# Mutating a minibinder against a bacterial 2Fe-2S ferredoxin

Target sequence: MTIRLRAHHLLCLLTYVGKGYSPAFTANYDVIAGRLAAGEDILVVGGPDDICAPMLGDAEPHCLCESVRERDRLAADDVAALLGRPITPGVSLKLRNADLHRMRAAFSSGQVRAACVGCEWNTLCNEIAGSGYRGARFCSVAENCGDLHPAGKI

Starting binder, 90 residues: SMNFSRLSPEERREFAEIMRILAEVDPELAERMLRAARERNFREFKRIYGELSRKLKEKKGMSEREINEMFFRLVVLMKKAFGGKPFFFQ

In silico complex, binder last:
């Protein structure tokens, strides 16, 4: 199936280590991370996504705030520039391991961090990136033989 | 470089107010933060962010949420002044 992700969660995913707003939030995030690792496609969305789902029952869900929508715009601009393709609501995206490596390198250098400014998790994300992403629960994507980019594969 | 004519009069007032608040707690750090943004230097921006956040809490009694929102607005305004291109390069 397809995982619905808003743009700034493409960046948050890189440093996810099982910490979040609540146990229900992290339990859901762990499931989503596992599905991404299994190679499921991403549909970019402009509002609450599959990671947000546990928070939608709250009285004032964080994921509906205008500031979060602006974080999406900042992240979309940065990731689109990095990957050389549009990152807008409705775009289907398949993350390959090469994409993930490029995104983590850019995240470590700060190239894609405009959306992270003022995020309450920013210190944690800095520490995870600085450690070489130690403890990240989304490390790689499963690739079949037709999807691999191996040096020397015939 | 930054071009403040890209901001509305209201946005320019918001930018000026944010910079005034930062300068009240540490004018040298406020200037260095603006310089780090102009140079698109995430590492230096991040370092100064931490130092200014502590001073804003101590000297102005601002909550962490208020501080984070103010800095986020600063980035949004500065990105508009850059013409909407990616904000940091390194």
């Amino acid at each position: 199936m397809t995982i619905r992700l808003r743009a700034h969660h493409l960046l948050c995913l890189l440093t996810y280590v099982g910490k979040g707003y609540s146990p229900a939030f992290t339990a859901n995030y762990d499931v989503i991370a596992g599905r991404l690792a299994a190679g499921e496609d991403i549909l970019v969305v402009g509002g609450p996504d599959d990671i947000c789902a546990p928070m939608l029952g709250d009285a004032e869900p964080h994921c509906l705030c205008e500031s979060v929508r602006e974080r999406d715009r900042l992240a979309a601009d940065d990731v689109a520039a990095l990957l050389g393709r549009p990152i807008t609501p409705g775009v289907s995206l398949k993350l390959r391991n090469a994409d993930l490596h490029r995104m983590r390198a850019a995240f470590s250098s700060g190239q894609v961090r405009a959306a992270c400014v003022g995020c309450e998790w920013n210190t944690l994300c800095n520490e995870i990136a600085g450690s070489g992403y130690r403890g990240a629960r989304f490390c790689s994507v499963a690739e079949n033989c037709g999807d691999l980019h191996p040096a020397g594969k015939i | 470089s930054m071009n403040f004519s890209r901001l509305s009069p209201e946005e320019r007032r918001e930018f000026a107010e944010i910079m005034r608040i930062l300068a009240e707690v540490d004018p040298e750090l406020a200037e260095r933060m603006l310089r780090a943004a102009r140079e698109r230097n995430f590492r230096e921006f991040k370092r100064i962010y931490g130092e200014l956040s502590r001073k804003l809490k101590e000297k102005k009694g601002m909550s962490e949420r208020e501080i984070n929102e103010m800095f986020f607005r600063l980035v949004v305004l500065m990105k508009k002044a850059f013409g909407g291109k990616p904000f940091f390069f390194q």

The site on the ferredoxin included a largely helical stretch from S67 to L82, mixing charged and nonpolar side chains, and a stretch of helix and loop from S108 to N126. The starting binder faced it with helices 3 and 4 and its C-terminal loop.

All structures and effects on binding here are computed predictions, so they may not hold in an experiment. Each trial was compared with the parent sequence, meaning the best design up to that point.

## 1. K79→F

Replacing K79 in binder helix 4 with phenylalanine ranked far lower. The lysine had rested against target L74 and D77, forming a salt bridge with D77. Phenylalanine cannot supply that charge, a plausible cost, but the variant had no reliable pose to inspect.

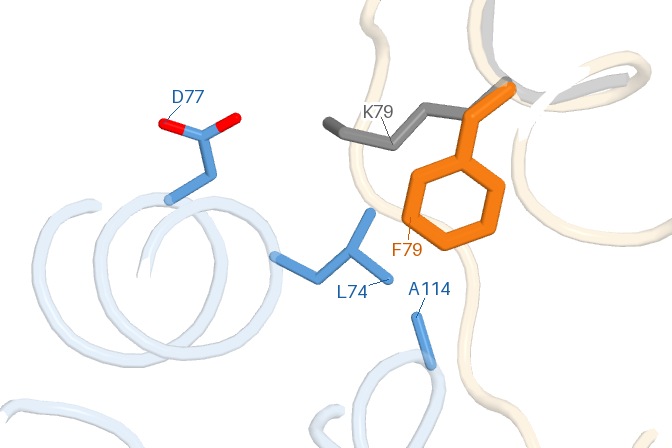
K79→F overlaid on the parent's pose, with the old side chain gray, the new one orange and target L74, D77 and A114 blue. Here and below, any dashes link polar atoms that lie close in one sampled model; a bond that most other predictions lack is treated as absent in the text.

## 2. F72→W

The helix 4 mutation F72→W also ranked far lower. F72 had fitted against target S67, E70, R71 and L74. Tryptophan may be too bulky for that surface, although the variant's placement was too uncertain to confirm it.

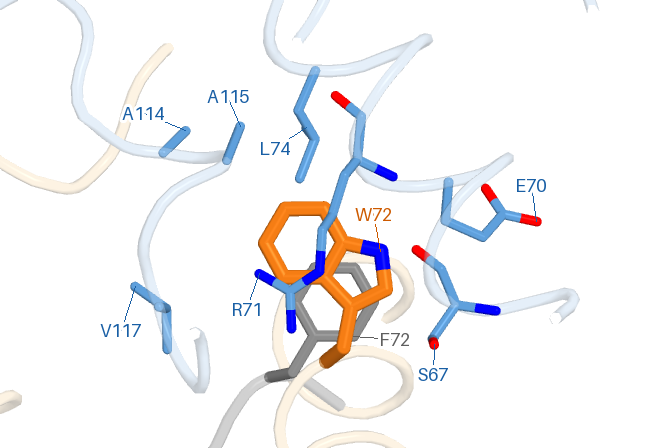
F72→W with target S67, E70, R71, L74 and V117.

## 3. R43→H

With R43→H in helix 3, the design ranked far higher and became the parent sequence. Arginine had made no lasting contact, whereas histidine hydrogen-bonded to the backbone of target S108 and S109 and lay against S109. A shorter, less flexible polar side chain probably suited this exposed backbone.

The binder's loop also gained contacts, P86 with target D77 and D78 and F89 with target A81, which may have contributed. Binder Y49 lost its hydrogen bond to the backbone of target G118.

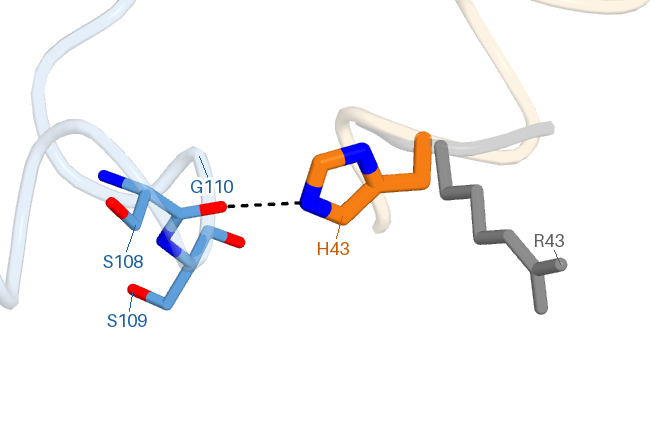
R43→H beside target S108, S109 and G110.

## 4. N68→S

Shortening N68 in helix 4 to serine ranked far lower. Serine kept asparagine's contact with target G118 and added a hydrogen bond to its backbone. However, binder P86 left target D77, and binder F89 left target A81 and L82. The lost loop packing may have outweighed the new bond.

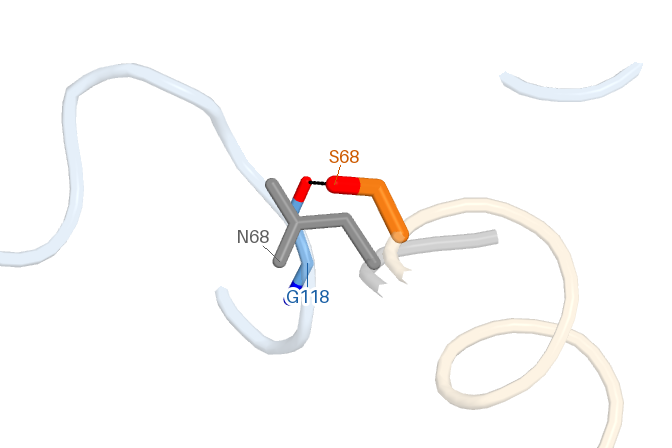
N68→S next to target G118.

## 5. K46→Q

K46→Q, in helix 3, ranked higher and joined H43 in the parent sequence. Lysine had leaned on target N126, while glutamine only grazed target V117 and N122. Binder H43 also lost its hydrogen bond to target S109. These contacts do not explain the gain.

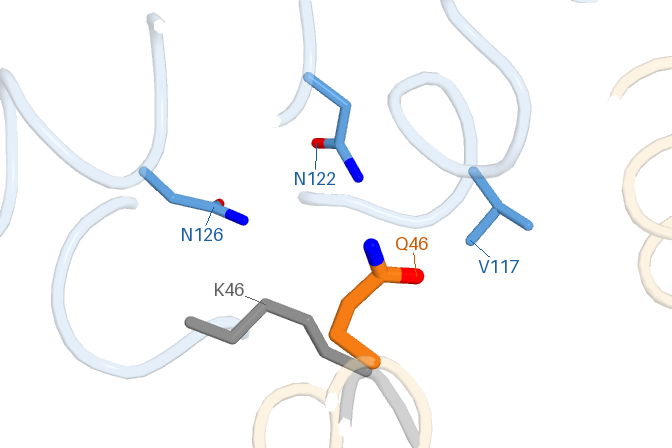
K46→Q with target V117, N122 and N126.

## 6. F42→N

Putting asparagine in place of F42 in helix 3 ranked far lower. The ring had covered target G110 and R113, and no dependable pose emerged without it. Glycine's exposed backbone and arginine's long side chain both offer surfaces for a flat ring, which a small amide would probably cover poorly.

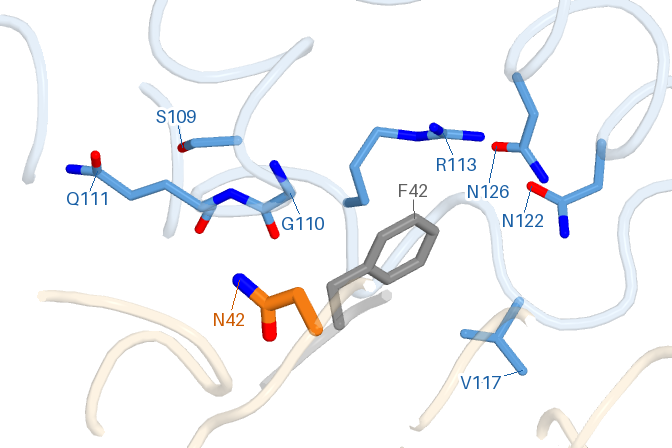
F42→N near target S109, G110, Q111 and R113.

## 7. H43→Y

The H43→Y variant ranked about level with the parent sequence, so histidine stayed. Tyrosine preserved the hydrogen bond to the backbone of target S108, settled against S108 and S109, and hydrogen-bonded to target R113. The extra contacts brought no clear benefit, suggesting that either polar ring could serve at this helix 3 position.

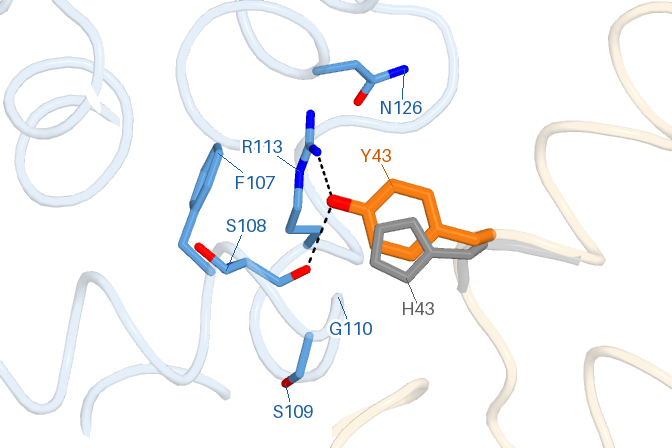
H43→Y with target S108, S109, G110 and R113.

## 8. N68→H

Histidine in place of N68 ranked lower. It still met target G118, but binder H43 lost its bond to target S108, and binder V75 and K79 parted from target V117 and L74, respectively. In exchange, binder F42 reached target V117, and binder Q46 hydrogen-bonded to target G118 and N122. The ring may have shifted the interface into a less favorable arrangement.

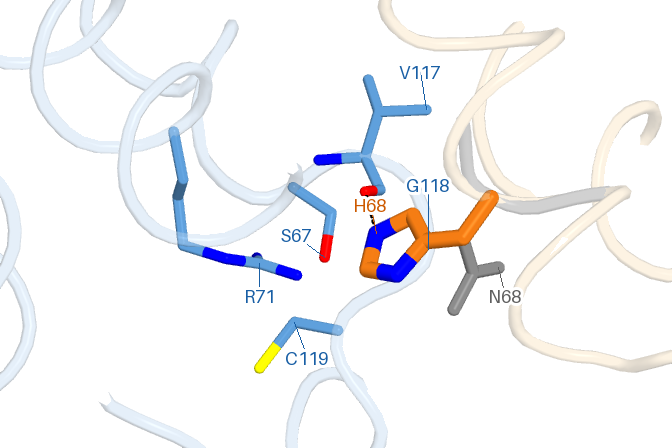
N68→H, with the parent overlaid on the new pose, near target S67, R71, V117 and G118.

## 9. F45→L

The helix 3 mutation F45→L ranked far lower. Phenylalanine had pressed against target V117, but leucine found no consistent partner. Binder Y49 also lost V117, and binder P86 and F89 lost target D77 and A81, though binder Q46 gained a hydrogen bond to target N122. Hydrophobicity alone was apparently insufficient without the ring's reach and shape.

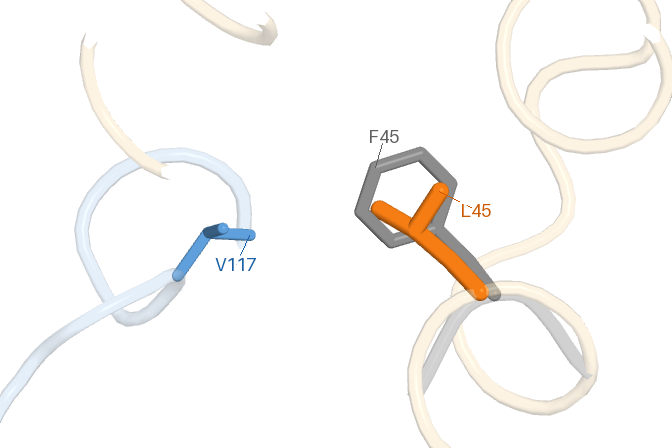
F45→L beside target V117.

## 10. V75→S

Changing V75 in helix 4 to serine ranked far lower. Both residues contacted target V117, but a hydroxyl is a poor partner for a nonpolar side chain, which may explain the drop. Binder P86 also lost target D77 and D78, and binder F88 lost target Q111. A new salt bridge from binder K79 to target D78 did not rescue the design.

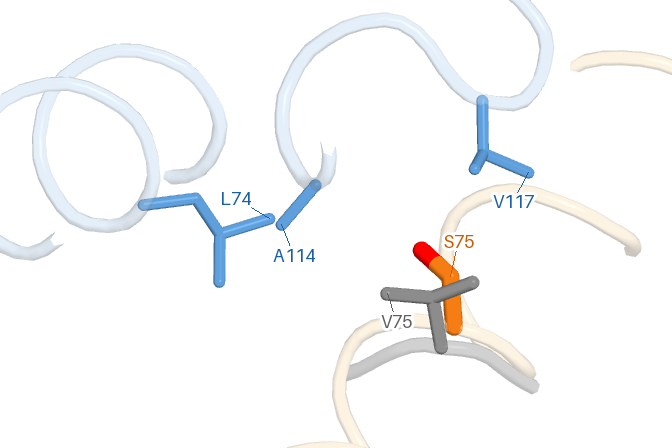
V75→S with target L74, A114 and V117.

## 11. G84→K

In the binder's loop, G84→K ranked lower. Glycine had only brushed target D77, and lysine made no persistent contact. Binder F87 gained target A114, while the backbone of binder Q90 lost its hydrogen bond to target Q111. Glycine may allow a loop shape that is harder for lysine to adopt.

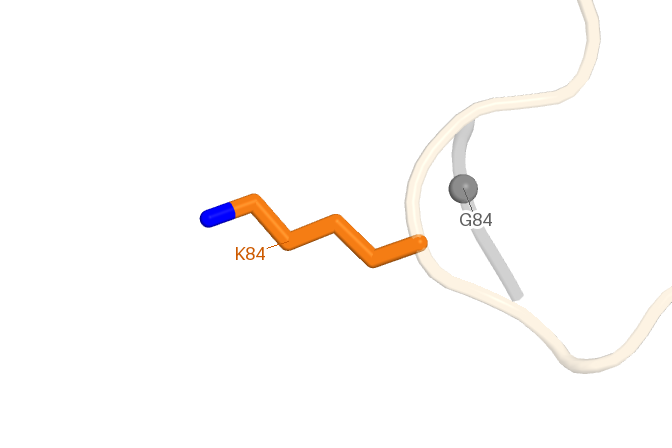
G84→K, with no target residue near enough to be drawn.

## 12. F88→R

Farther along the loop, F88→R ranked far lower. The ring had nestled among target Q111, R113, A114 and V117, whereas arginine merely skimmed target D78, A81 and Q111. Binder P86 lost target D77 and D78, and binder F89 lost target A81 while gaining A114. A flexible, charged side chain probably could not anchor the loop as the ring had.

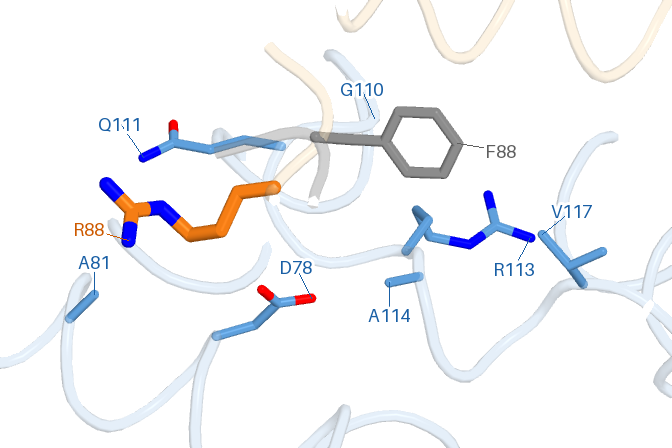
F88→R among target D78, A81, Q111, R113, A114 and V117.

## 13. F88→V

Valine at position 88 likewise ranked far lower. It maintained none of the ring's contacts, binder P86 lost target D77, and binder F89 lost target A81 and L82. Since neither a long charged residue nor a small nonpolar one could substitute, this position appeared to need both bulk and hydrophobic surface.

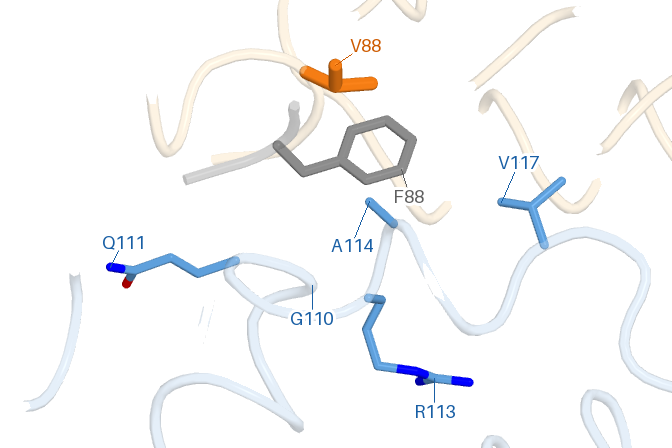
F88→V with target G110, Q111, R113, A114 and V117.

## 14. N68→S

Repeated in the parent sequence containing Q46, N68→S ranked lower. This time serine left target G118 and had only marginal contact with target S67 and R71. Binder Q46 gained hydrogen bonds to target G118 and N122, but binder P86 lost target D77 and binder Q90 lost its bond to target Q111. Every replacement of N68 disturbed distant contacts, so asparagine may help set how the binder sits.

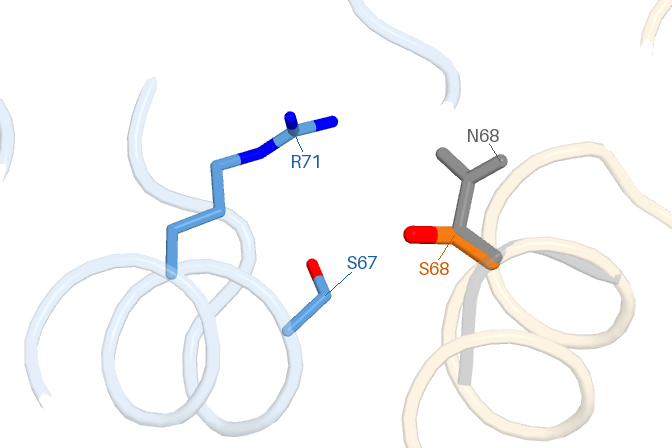
N68→S, with the parent overlaid on the new pose, near target S67 and R71.

## 15. K79→F

K79→F, now alongside H43 and Q46, again ranked far lower. Here phenylalanine lay against target L74 and D77 as lysine had, but without the salt bridge. That pointed to the charge pairing as the likely missing ingredient.

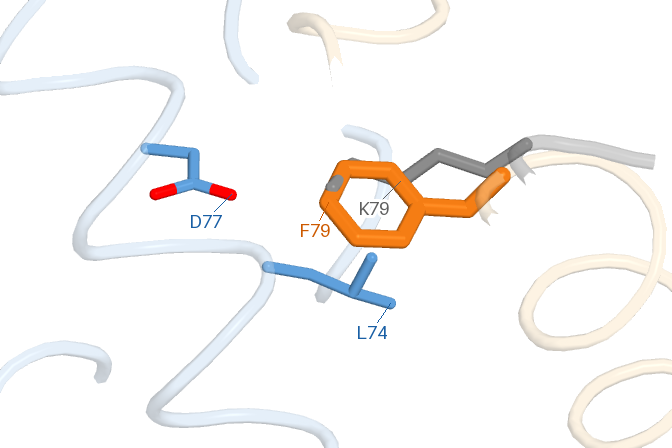
K79→F beside target L74 and D77.

## 16. F72→N

Swapping F72 for asparagine ranked lower. The amide hydrogen-bonded to the backbone of target S67 and still touched E70, but gave up R71 and L74. Binder H43, N68 and V75 lost their respective links to target S108, G118 and V117, while binder F42 and Q46 gained packing against target V117 and N122. Together with the tryptophan result, this suggested a surface suited to phenylalanine's size.

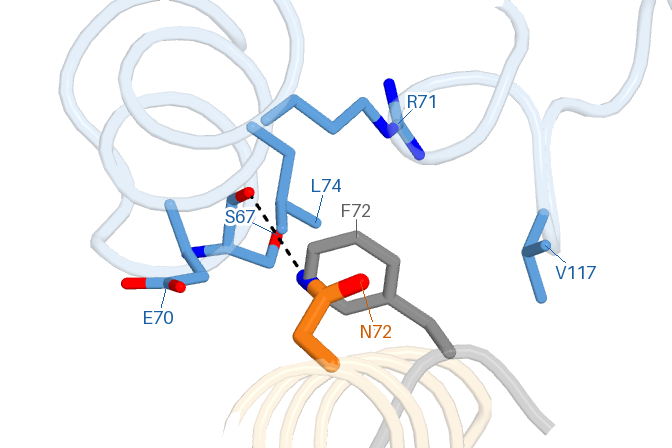
F72→N with target S67, E70, R71, L74 and V117.

## 17. K79→N

The K79→N variant ranked far lower. Asparagine stayed against target L74 and hydrogen-bonded to target R73, but the salt bridge to target D77 was gone, as was the bond from binder Q90 to target Q111. A neutral polar residue seemed no more able than phenylalanine to replace lysine's charge.

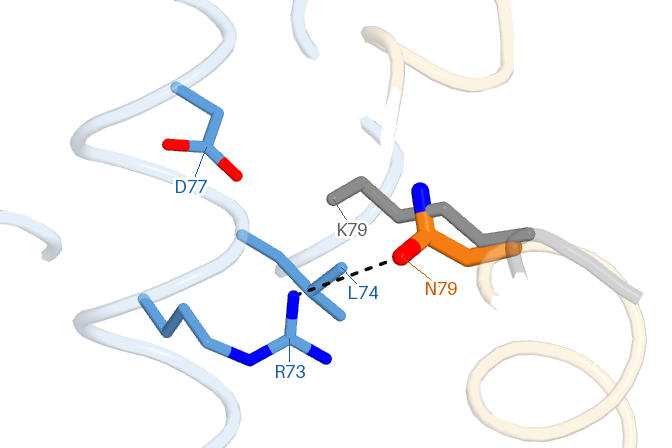
K79→N near target R73, L74 and D77.

## The final design and what the target wants

The best design carried R43→H and K46→Q. It ranked far higher than the start and had a confidently predicted interface.

Final sequence: SMNFSRLSPEERREFAEIMRILAEVDPELAERMLRAARERNFHEFQRIYGELSRKLKEKKGMSEREINEMFFRLVVLMKKAFGGKPFFFQ

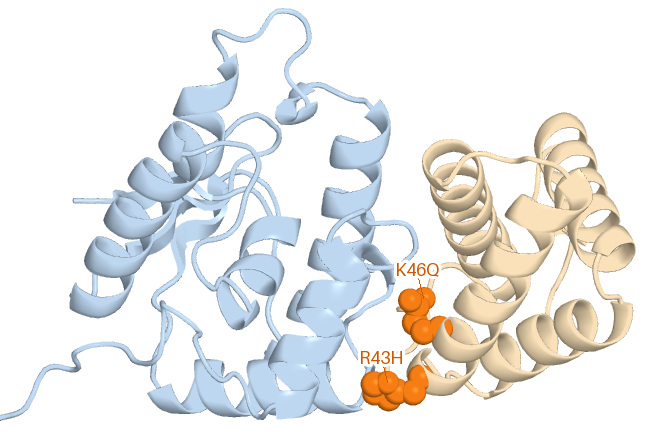
The final complex, with the target pale blue, the binder pale orange and the side chains changed by R43→H and K46→Q as orange spheres.

The predictions favor a nonpolar cluster around target V117, built from binder F45, V75 and F88, along with Y49, which was never mutated. They also favor binder F42 over target G110 and R113, and binder F72 along the target helix from S67 to L74.

Among the binder's polar positions, they favor a positive K79 paired with target D77, histidine or tyrosine at 43 to reach the backbone of target S108, and asparagine at 68 beside target G118. Glutamine was preferred to lysine at 46, for no evident reason. In the loop, they favor keeping G84 and the contacts of binder P86, F89 and Q90 with target D77, D78, A81, L82 and Q111.

The changes to avoid, by these predictions, are replacing F42, F45, F72 or F88 with nonaromatic residues, enlarging F72, making V75 polar and neutralizing K79. Several lower-ranked variants gained a hydrogen bond while losing packing, so weigh any new bond against what changes across the whole interface.